Engineer: A cysteine on a beta strand stands out at this site on the target, a YdhG-like domain-containing protein from Saccharospirillum salsuginis. The binder is a nanobody, and numbering runs sequentially along each chain.

The target is: MGQLALDWYRQAYACGGDITEVMHDGQPTLCVEGAAFVYVDVFSAHANLGFFQGAELPDPSNLLEGKGRFMRHVKLRVGAEVDEAALRELILAAYDDVKTRLKLDADV

The starting nanobody is: QVQLVESGGGSVQAGGSLRLSCAASGKTSRIPTMGWFRQAPGKEREGVAALIWDTGSTYYADSVKGRFTVSLDNAKNTVYLQMNSLKPEDTALYYCAAGPVYLWNPRNSKRYRYWGQGTQVTVSA

Folding the sequences together gives this model.
Amino acid sequence: MGQLALDWYRQAYACGGDITEVMHDGQPTLCVEGAAFVYVDVFSAHANLGFFQGAELPDPSNLLEGKGRFMRHVKLRVGAEVDEAALRELILAAYDDVKTRLKLDADV
Amino acid sequence: QVQLVESGGGSVQAGGSLRLSCAASGKTSRIPTMGWFRQAPGKEREGVAALIWDTGSTYYADSVKGRFTVSLDNAKNTVYLQMNSLKPEDTALYYCAAGPVYLWNPRNSKRYRYWGQGTQVTVSA
Repeated sequence: MGQLALDWYRQAYACGGDITEVMHDGQPTLCVEGAAFVYVDVFSAHANLGFFQGAELPDPSNLLEGKGRFMRHVKLRVGAEVDEAALRELILAAYDDVKTRLKLDADV
Repeated sequence: QVQLVESGGGSVQAGGSLRLSCAASGKTSRIPTMGWFRQAPGKEREGVAALIWDTGSTYYADSVKGRFTVSLDNAKNTVYLQMNSLKPEDTALYYCAAGPVYLWNPRNSKRYRYWGQGTQVTVSA
């Protein structure tokens, strides 16, 4: 369980040299300039790759689950297929989104 | 664009209570983190409390922990700061602030992009 989610987490970490890792609420969390965009939450039967701003990410393959105002996640299970190309694109979109949100003040 | 409007400030004797409100309007999909800050005359602005909308996680300065409580009303896009057991040292201009990102450390005022005009709280001995 944990290794599956950590492999995807490492791909998210590799999106840019400006990414830092913190432990937030007991979960490994990826940030740019203090803004969190991805986390991992591990359970006995599955793991979640979490997206703090997931509600506003493009998700044409419908990978995202969750009912939060902003937060969404992708469930990962050993033996279950996931559209790897789609998940990779979602991770890149999350990184681009957090960078875009950080630039909003520059436009004011 | 996000607008923040504080209300509920005023004067109270030490030991008293006040509740501040911060109503958010505009593109509220851009404010996953909200916080309360205060600035006393001649002092630097300091973080008081913060709240993360989705998780309900709250953060407090040590000086107010146990006395202040932050809460939210999703339907009204409003955050509250309940201030109990007030002390003269709590006297300050209180600001509501919001940021366009999820701040893992919400005490960092540099990432709060939207600020209200402030509401004065005065606590007399």

Analyst: Every structure and binding verdict here is computed, with nothing measured. The starting design has no reliably modelled position on the target.

Engineer: Do p.Ser29Tyr and p.Pro32Leu, in CDR1, do anything to binding?

Analyst: Yes, they are predicted to weaken it. Both add hydrophobic bulk, but neither design docks convincingly, so contacts can't explain the drop.

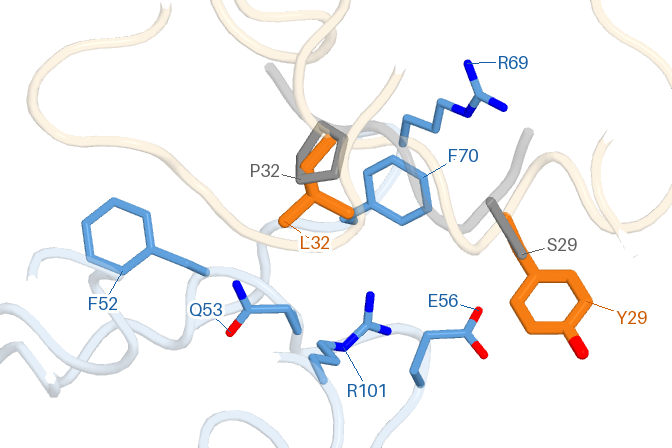
Binder mutations p.Ser29Tyr and p.Pro32Leu near target Gln53, Glu56 and Phe70, with old side chains gray, new ones orange and target residues blue. The close-ups each come from a single predicted structure, whose polar contacts are dashed; a bond that most other predictions lack is treated as absent in the text.

Engineer: What about p.Trp53Arg in CDR2: good idea or bad?

Analyst: Bad here; predicted binding drops. An aromatic ring gives way to a flexible positive charge, still without a dependable pose to interpret.

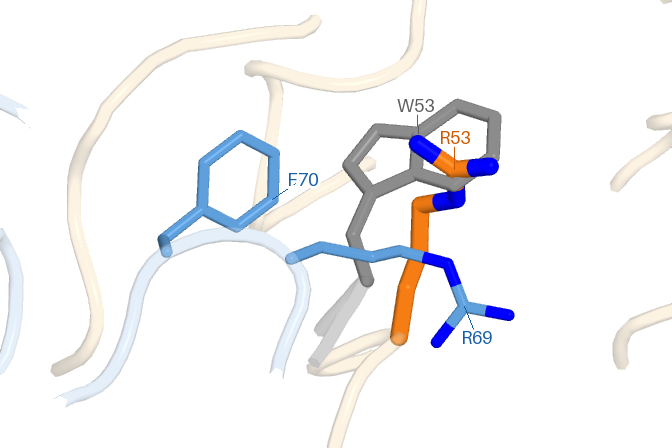
Mutation p.Trp53Arg with target Arg69 and Phe70.

Engineer: True or false: p.Asp54Glu in CDR2 with p.Arg113His in CDR3 would cost some binding.

Analyst: False; the prediction is about level. The longer acid and weaker base leave the placement uncertain, so we keep the starting design.

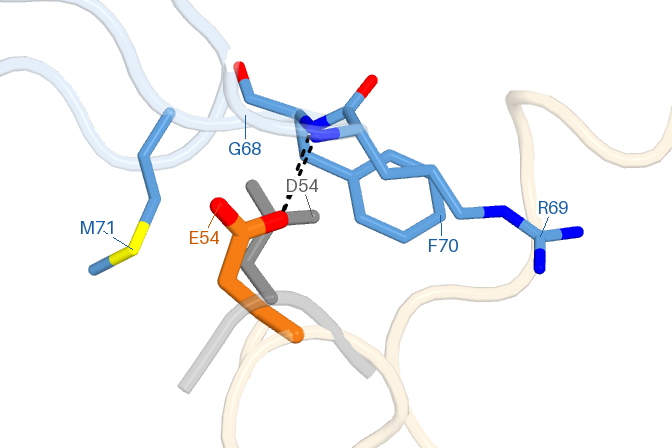
Mutation p.Asp54Glu with target Gly68, Arg69, Phe70 and Met71.

Engineer: Does p.Trp104Ile, in CDR3, make any difference?

Analyst: Yes, it greatly strengthens predicted binding, giving the best design so far. A clear pose emerges, with binder Ile104 nestled against target Val22, His24, Cys31 and Ala36 and making a backbone-to-backbone hydrogen bond with target Gly34. This largely nonpolar strand surface seems to suit a compact, branched side chain, whereas tryptophan is probably too big.

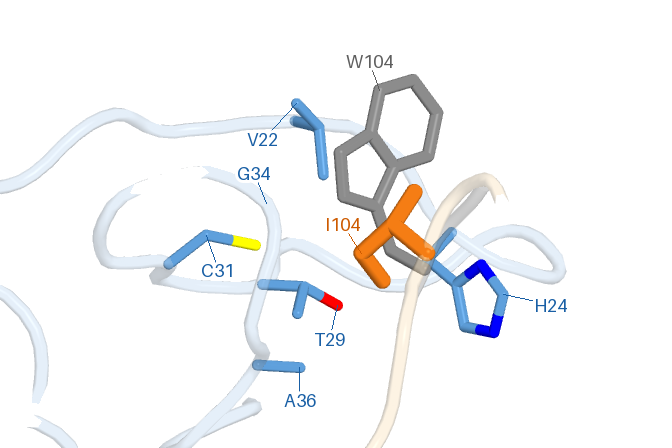
Mutation p.Trp104Ile among target Val22, His24, Cys31 and Ala36.

Engineer: Is p.Pro32Ser with p.Ile104Pro a good idea?

Analyst: No, expected binding falls. Binder Pro104 loses target Val22 and the Gly34 bond, plausibly because proline is shorter and has no backbone NH. Binder Ser32 trades contact with target Phe70 for a hydrogen bond to target Gln53, and binder Trp53 and Asp54 also leave that ring. New hydrogen bonds elsewhere apparently don't compensate, though either mutation could be responsible.

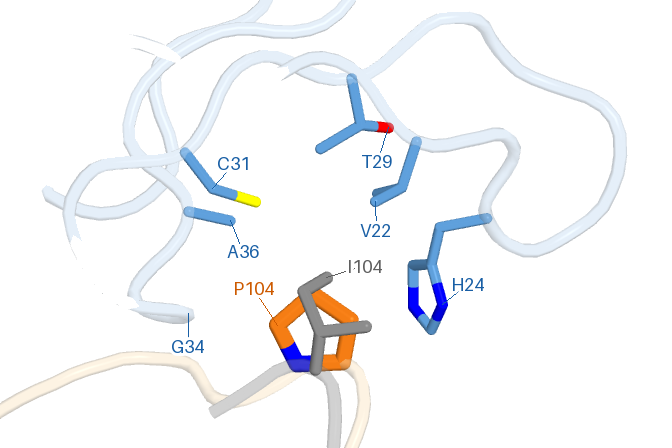
Mutation p.Ile104Pro with target Val22, His24, Cys31 and Gly34.

Engineer: True or false: combining p.Ser29Gln, p.Pro100Val, p.Tyr102Trp and p.Arg113His would cost binding.

Analyst: True, as modelled. In CDR3, binder Tyr102 lies against target His24 and Phe52 and hydrogen-bonds to the histidine. Tryptophan keeps Phe52 and the backbone bond to target Ala36, and reaches target Met71, but loses His24. Binder Val100 adds contact with target Arg101, while binder positions 29 and 113 only graze the surface. The lost histidine contact is a plausible cause, but isn't isolated.

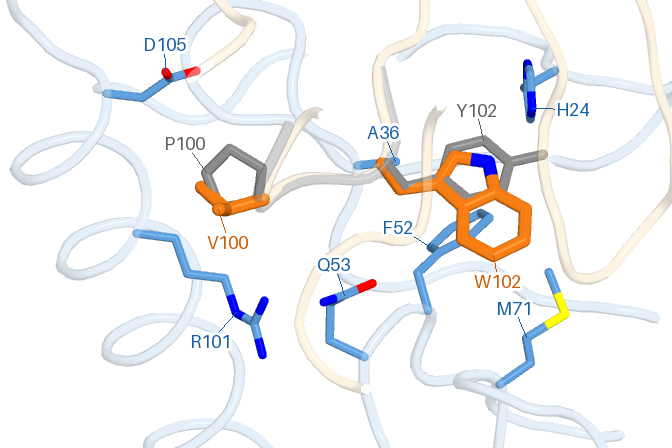
Mutations p.Tyr102Trp and p.Pro100Val with target His24, Phe52, Met71 and Arg101.

Engineer: Does p.Arg111Asn, in CDR3, affect binding at all?

Analyst: Yes, predicted binding improves, and this becomes the best design so far. Binder Arg111 forms a salt bridge with target Glu33; asparagine instead hydrogen-bonds to that residue's backbone, still resting against target Leu102. CDR1 also gains contacts with target Glu56, Arg101 and Leu104. A short amide may let the binder settle closer, outweighing the charge pair.

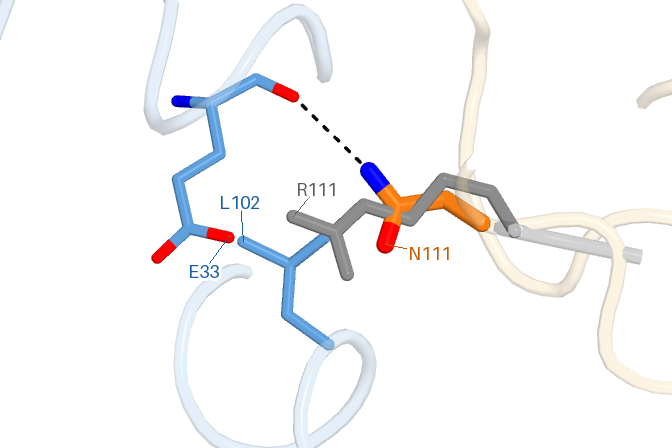
Mutation p.Arg111Asn beside target Glu33 and Leu102.

Engineer: Good idea or bad: p.Ser109Glu with p.Arg113Lys, both in CDR3?

Analyst: Good; predicted affinity rises, and both carry forward. Binder position 109 makes no lasting contact either way. Binder Arg113 hydrogen-bonds to the backbone of target Leu102 and Leu104, and lysine keeps only the Leu102 bond. The contacts don't explain this gain.

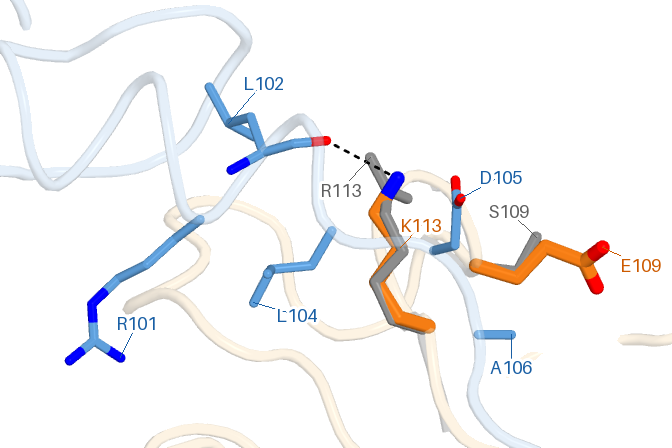
Mutations p.Arg113Lys and p.Ser109Glu with target Leu102 and Leu104.

Engineer: True or false: p.Leu103Gly with p.Tyr114Leu, in CDR3, would cost binding.

Analyst: True, and the predicted loss is large, leaving no trustworthy pose. Beforehand, binder Leu103 only brushes target Gly34, and binder Tyr114 leans on target Ala106. Glycine might loosen the loop, or the tyrosine ring might support it; this round can't separate the two.

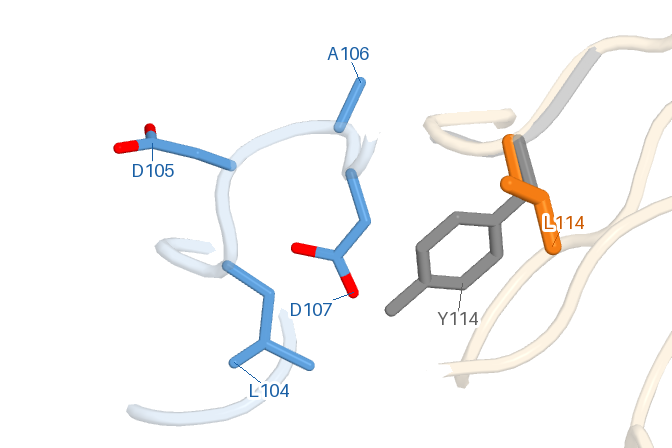
Mutation p.Tyr114Leu, overlaid on the earlier design's pose, near target Asp105 and Ala106.

Engineer: Do p.Pro32Ala, p.Ile104Trp, p.Tyr112Phe and p.Lys113Leu together change binding?

Analyst: Yes, they weaken it sharply in the prediction, and docking becomes uncertain. Binder Pro32's contacts with target Gln53 and Phe70 are at stake, leucine can't make binder Lys113's side-chain hydrogen bond, and binder Tyr112 has no stable contact to lose. The likeliest cause is tryptophan returning to binder position 104, given the earlier single swap there.

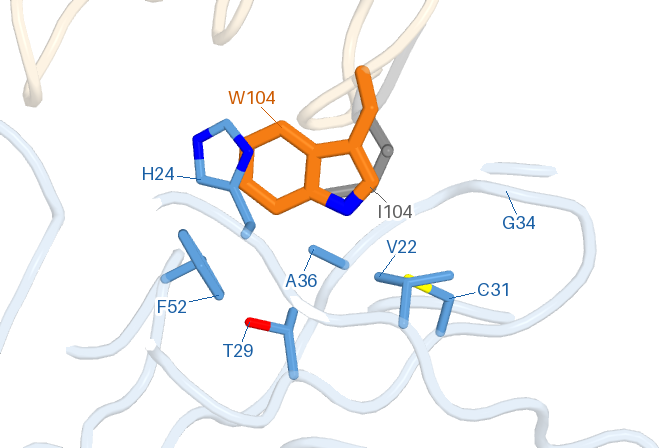
Mutation p.Ile104Trp with target Val22, His24, Cys31 and Ala36.

Engineer: How about p.Asp54Leu with p.Lys110Ile, good or bad?

Analyst: Bad; modelled binding plunges and the pose becomes unreliable. Binder Asp54 sits against the target loop from Gly68 to Met71, hydrogen-bonding to the backbone of Arg69, Phe70 and Met71. A carboxylate suits a row of backbone NH groups, and leucine can't accept their bonds. Binder Lys110, in CDR3, has no persistent contact, so the aspartate is the stronger suspect.

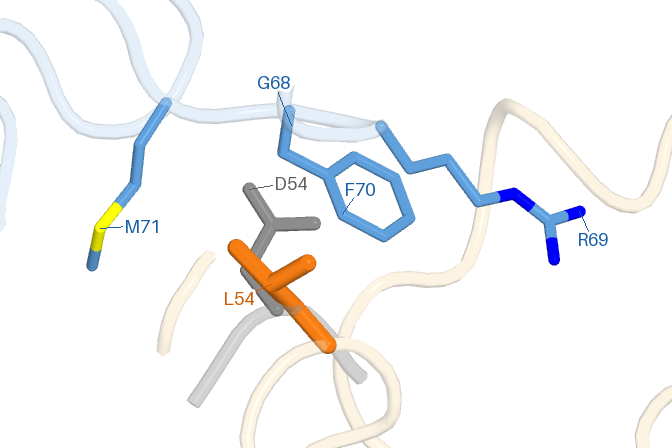
Mutation p.Asp54Leu at target Gly68, Arg69, Phe70 and Met71.

Engineer: True or false: p.Ile104Thr would give up some binding.

Analyst: True, by prediction. Threonine keeps target His24 and the backbone bond to target Gly34, even adding a side-chain bond there, but loses target Val22, Cys31 and Ala36. Since it is branched too, but smaller and polar, hydrophobic coverage seems to matter more here than an extra hydrogen bond.

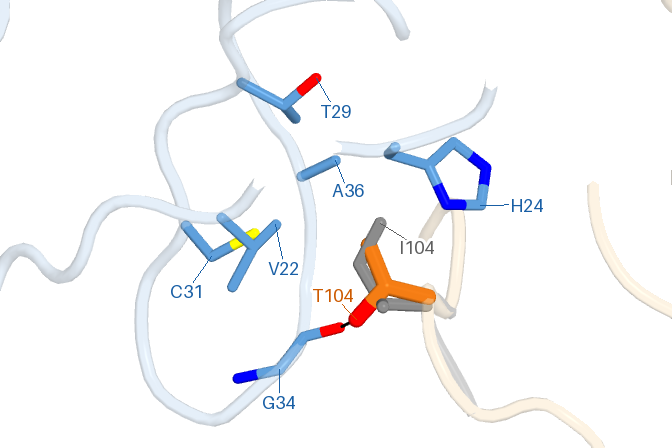
Mutation p.Ile104Thr with target Val22, His24, Cys31, Gly34 and Ala36.

Engineer: Do p.Ile31Trp in CDR1 and p.Val101Trp in CDR3 do anything?

Analyst: Yes, expected binding is far weaker, with no settled placement. In the best design so far, binder Ile31 just skims target Phe70, while binder Val101 fits against target Ala35 and Arg101. Either large ring could crowd the interface or distort its own loop.

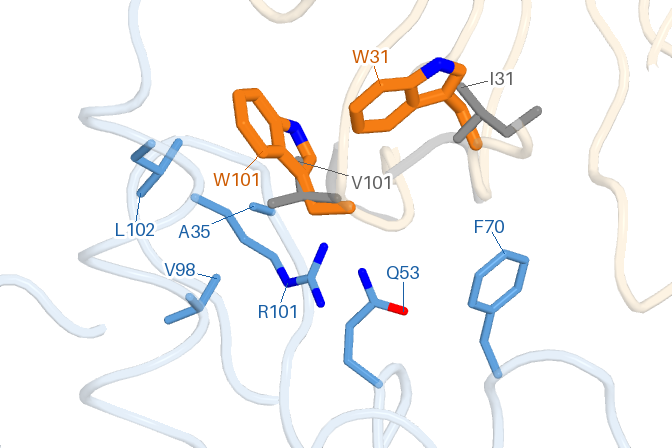
Mutations p.Val101Trp and p.Ile31Trp with target Ala35, Phe70 and Arg101.

Engineer: Is combining p.Arg30Met, p.Asp54Asn, p.Tyr102Asp and p.Tyr114Thr a good idea?

Analyst: No, predicted binding collapses, along with confidence in the pose. Binder Asp54 loses the charge facing the target loop, and binder Tyr102 loses the ring covering target His24, Ala36, Phe52 and Met71. Binder Arg30 and Tyr114, which touch target Leu104 and Ala106 respectively, change too, so no single mutation can be blamed.

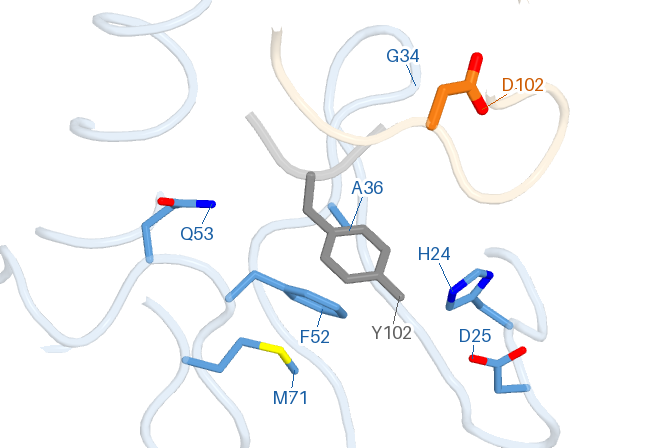
Mutation p.Tyr102Asp, overlaid on the earlier design's pose, with target His24, Ala36, Phe52 and Met71.

Engineer: True or false: p.Pro32Ala, p.Trp53Arg, p.Gly99Ala and p.Pro100Phe together would cost binding.

Analyst: False; they gain predicted binding, and all join the best design so far. Binder Ala32 keeps target Phe70 but releases Gln53. Binder Arg53 lies along target Arg69 despite their like charges, replacing tryptophan's contact with Phe70. In CDR3, Phe100 retains the backbone bond to target Arg101 and contact with target Leu104, while Ala99 makes no steady contact.

Elsewhere, binder Arg30 gains a salt bridge to target Glu56, though close to the positive target Arg101, and binder Val101 reaches target Leu102. Hydrogen bonds from binder Thr28, Ser29 and Asn77 disappear. Credit belongs to the combination, especially as p.Trp53Arg alone fares worse in the starting design.

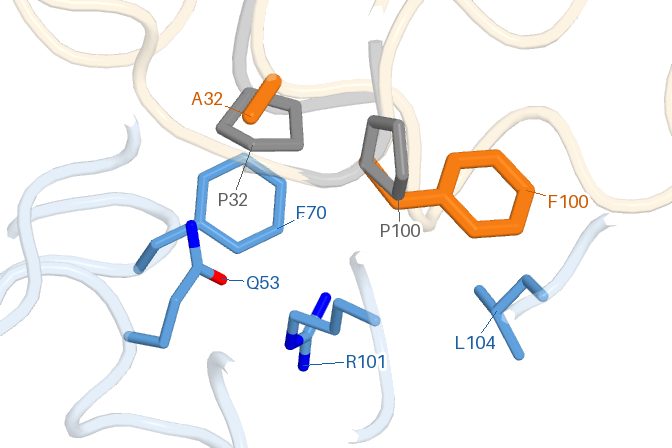
Mutations p.Pro100Phe and p.Pro32Ala with target Gln53, Phe70, Arg101 and Leu104.

Engineer: Do p.Ser29Met, p.Ala32Glu, p.Asp54Phe and p.Leu103Ile shift binding?

Analyst: Yes, it is predicted to be much weaker. Binder Phe54 touches target Arg69 and Phe70 but loses all of aspartate's bonds to that loop. The salt bridge from binder Arg30 and the contact from binder Arg53 also go. Binder Met29 gains target Arg69, binder Glu32 bonds to target Gln53, and binder Ile103 stays marginal. The aspartate again looks important, though it isn't changed alone.

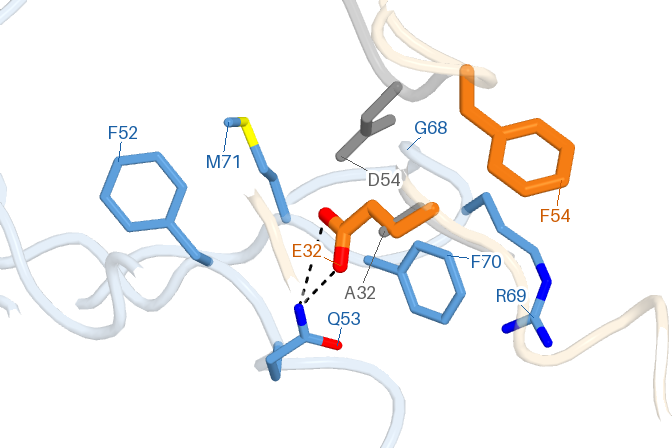
Mutations p.Asp54Phe and p.Ala32Glu with target Gln53, Arg69, Phe70 and Met71.

Engineer: And p.Val101Leu, good idea or bad?

Analyst: Neither, really; modelled binding holds about steady, so valine stays. Leucine meets the same target residues, Ala35, Arg101 and Leu102. Binder Leu103 picks up target Ala35, and binder Ile104 trades target Val22 for Gly34. A slightly larger aliphatic side chain seems tolerated.

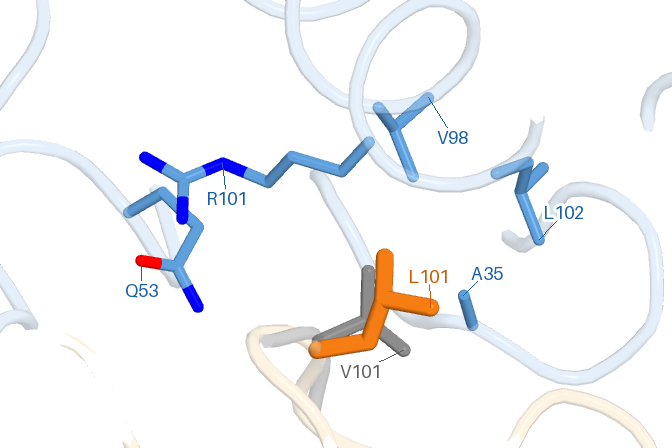
Mutation p.Val101Leu with target Ala35, Arg101 and Leu102.

Engineer: Which design comes out best overall?

Analyst: The one carrying p.Pro32Ala, p.Trp53Arg, p.Gly99Ala, p.Pro100Phe, p.Trp104Ile, p.Ser109Glu, p.Arg111Asn and p.Arg113Lys. It has a confidently modelled interface and far better predicted binding than the start.

Its sequence is: QVQLVESGGGSVQAGGSLRLSCAASGKTSRIATMGWFRQAPGKEREGVAALIRDTGSTYYADSVKGRFTVSLDNAKNTVYLQMNSLKPEDTALYYCAAAFVYLINPRNEKNYKYWGQGTQVTVSA

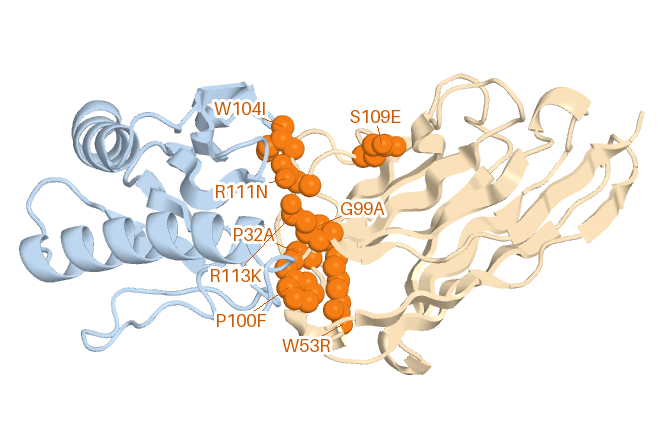
The final complex, with the target pale blue, the binder pale orange and side chains that differ from the start as orange spheres.

Engineer: So what does this target want from a binder?

Analyst: Most clearly, the predictions favor a medium-sized hydrophobic side chain, isoleucine, at binder position 104, covering target Val22, His24, Cys31 and Ala36. Beside it, they favor valine or leucine at 101 against target Ala35 and the helix, and asparagine at 111 for the backbone of target Glu33.

On evidence from combined mutations, they also favor binder Tyr102 against target His24 and Phe52, and binder Asp54 gripping the backbone from target Arg69 to Met71. Binder Arg30, Ala32, Arg53, Phe100 and Lys113 supply surrounding contacts whose individual worth is uncertain.

They argue against tryptophan or threonine at binder position 104 and, less firmly, against proline there, replacing Asp54, Tyr102 or Tyr114, and putting tryptophans at 31 and 101. An added hydrogen bond is not expected to help when it costs the hydrophobic fit.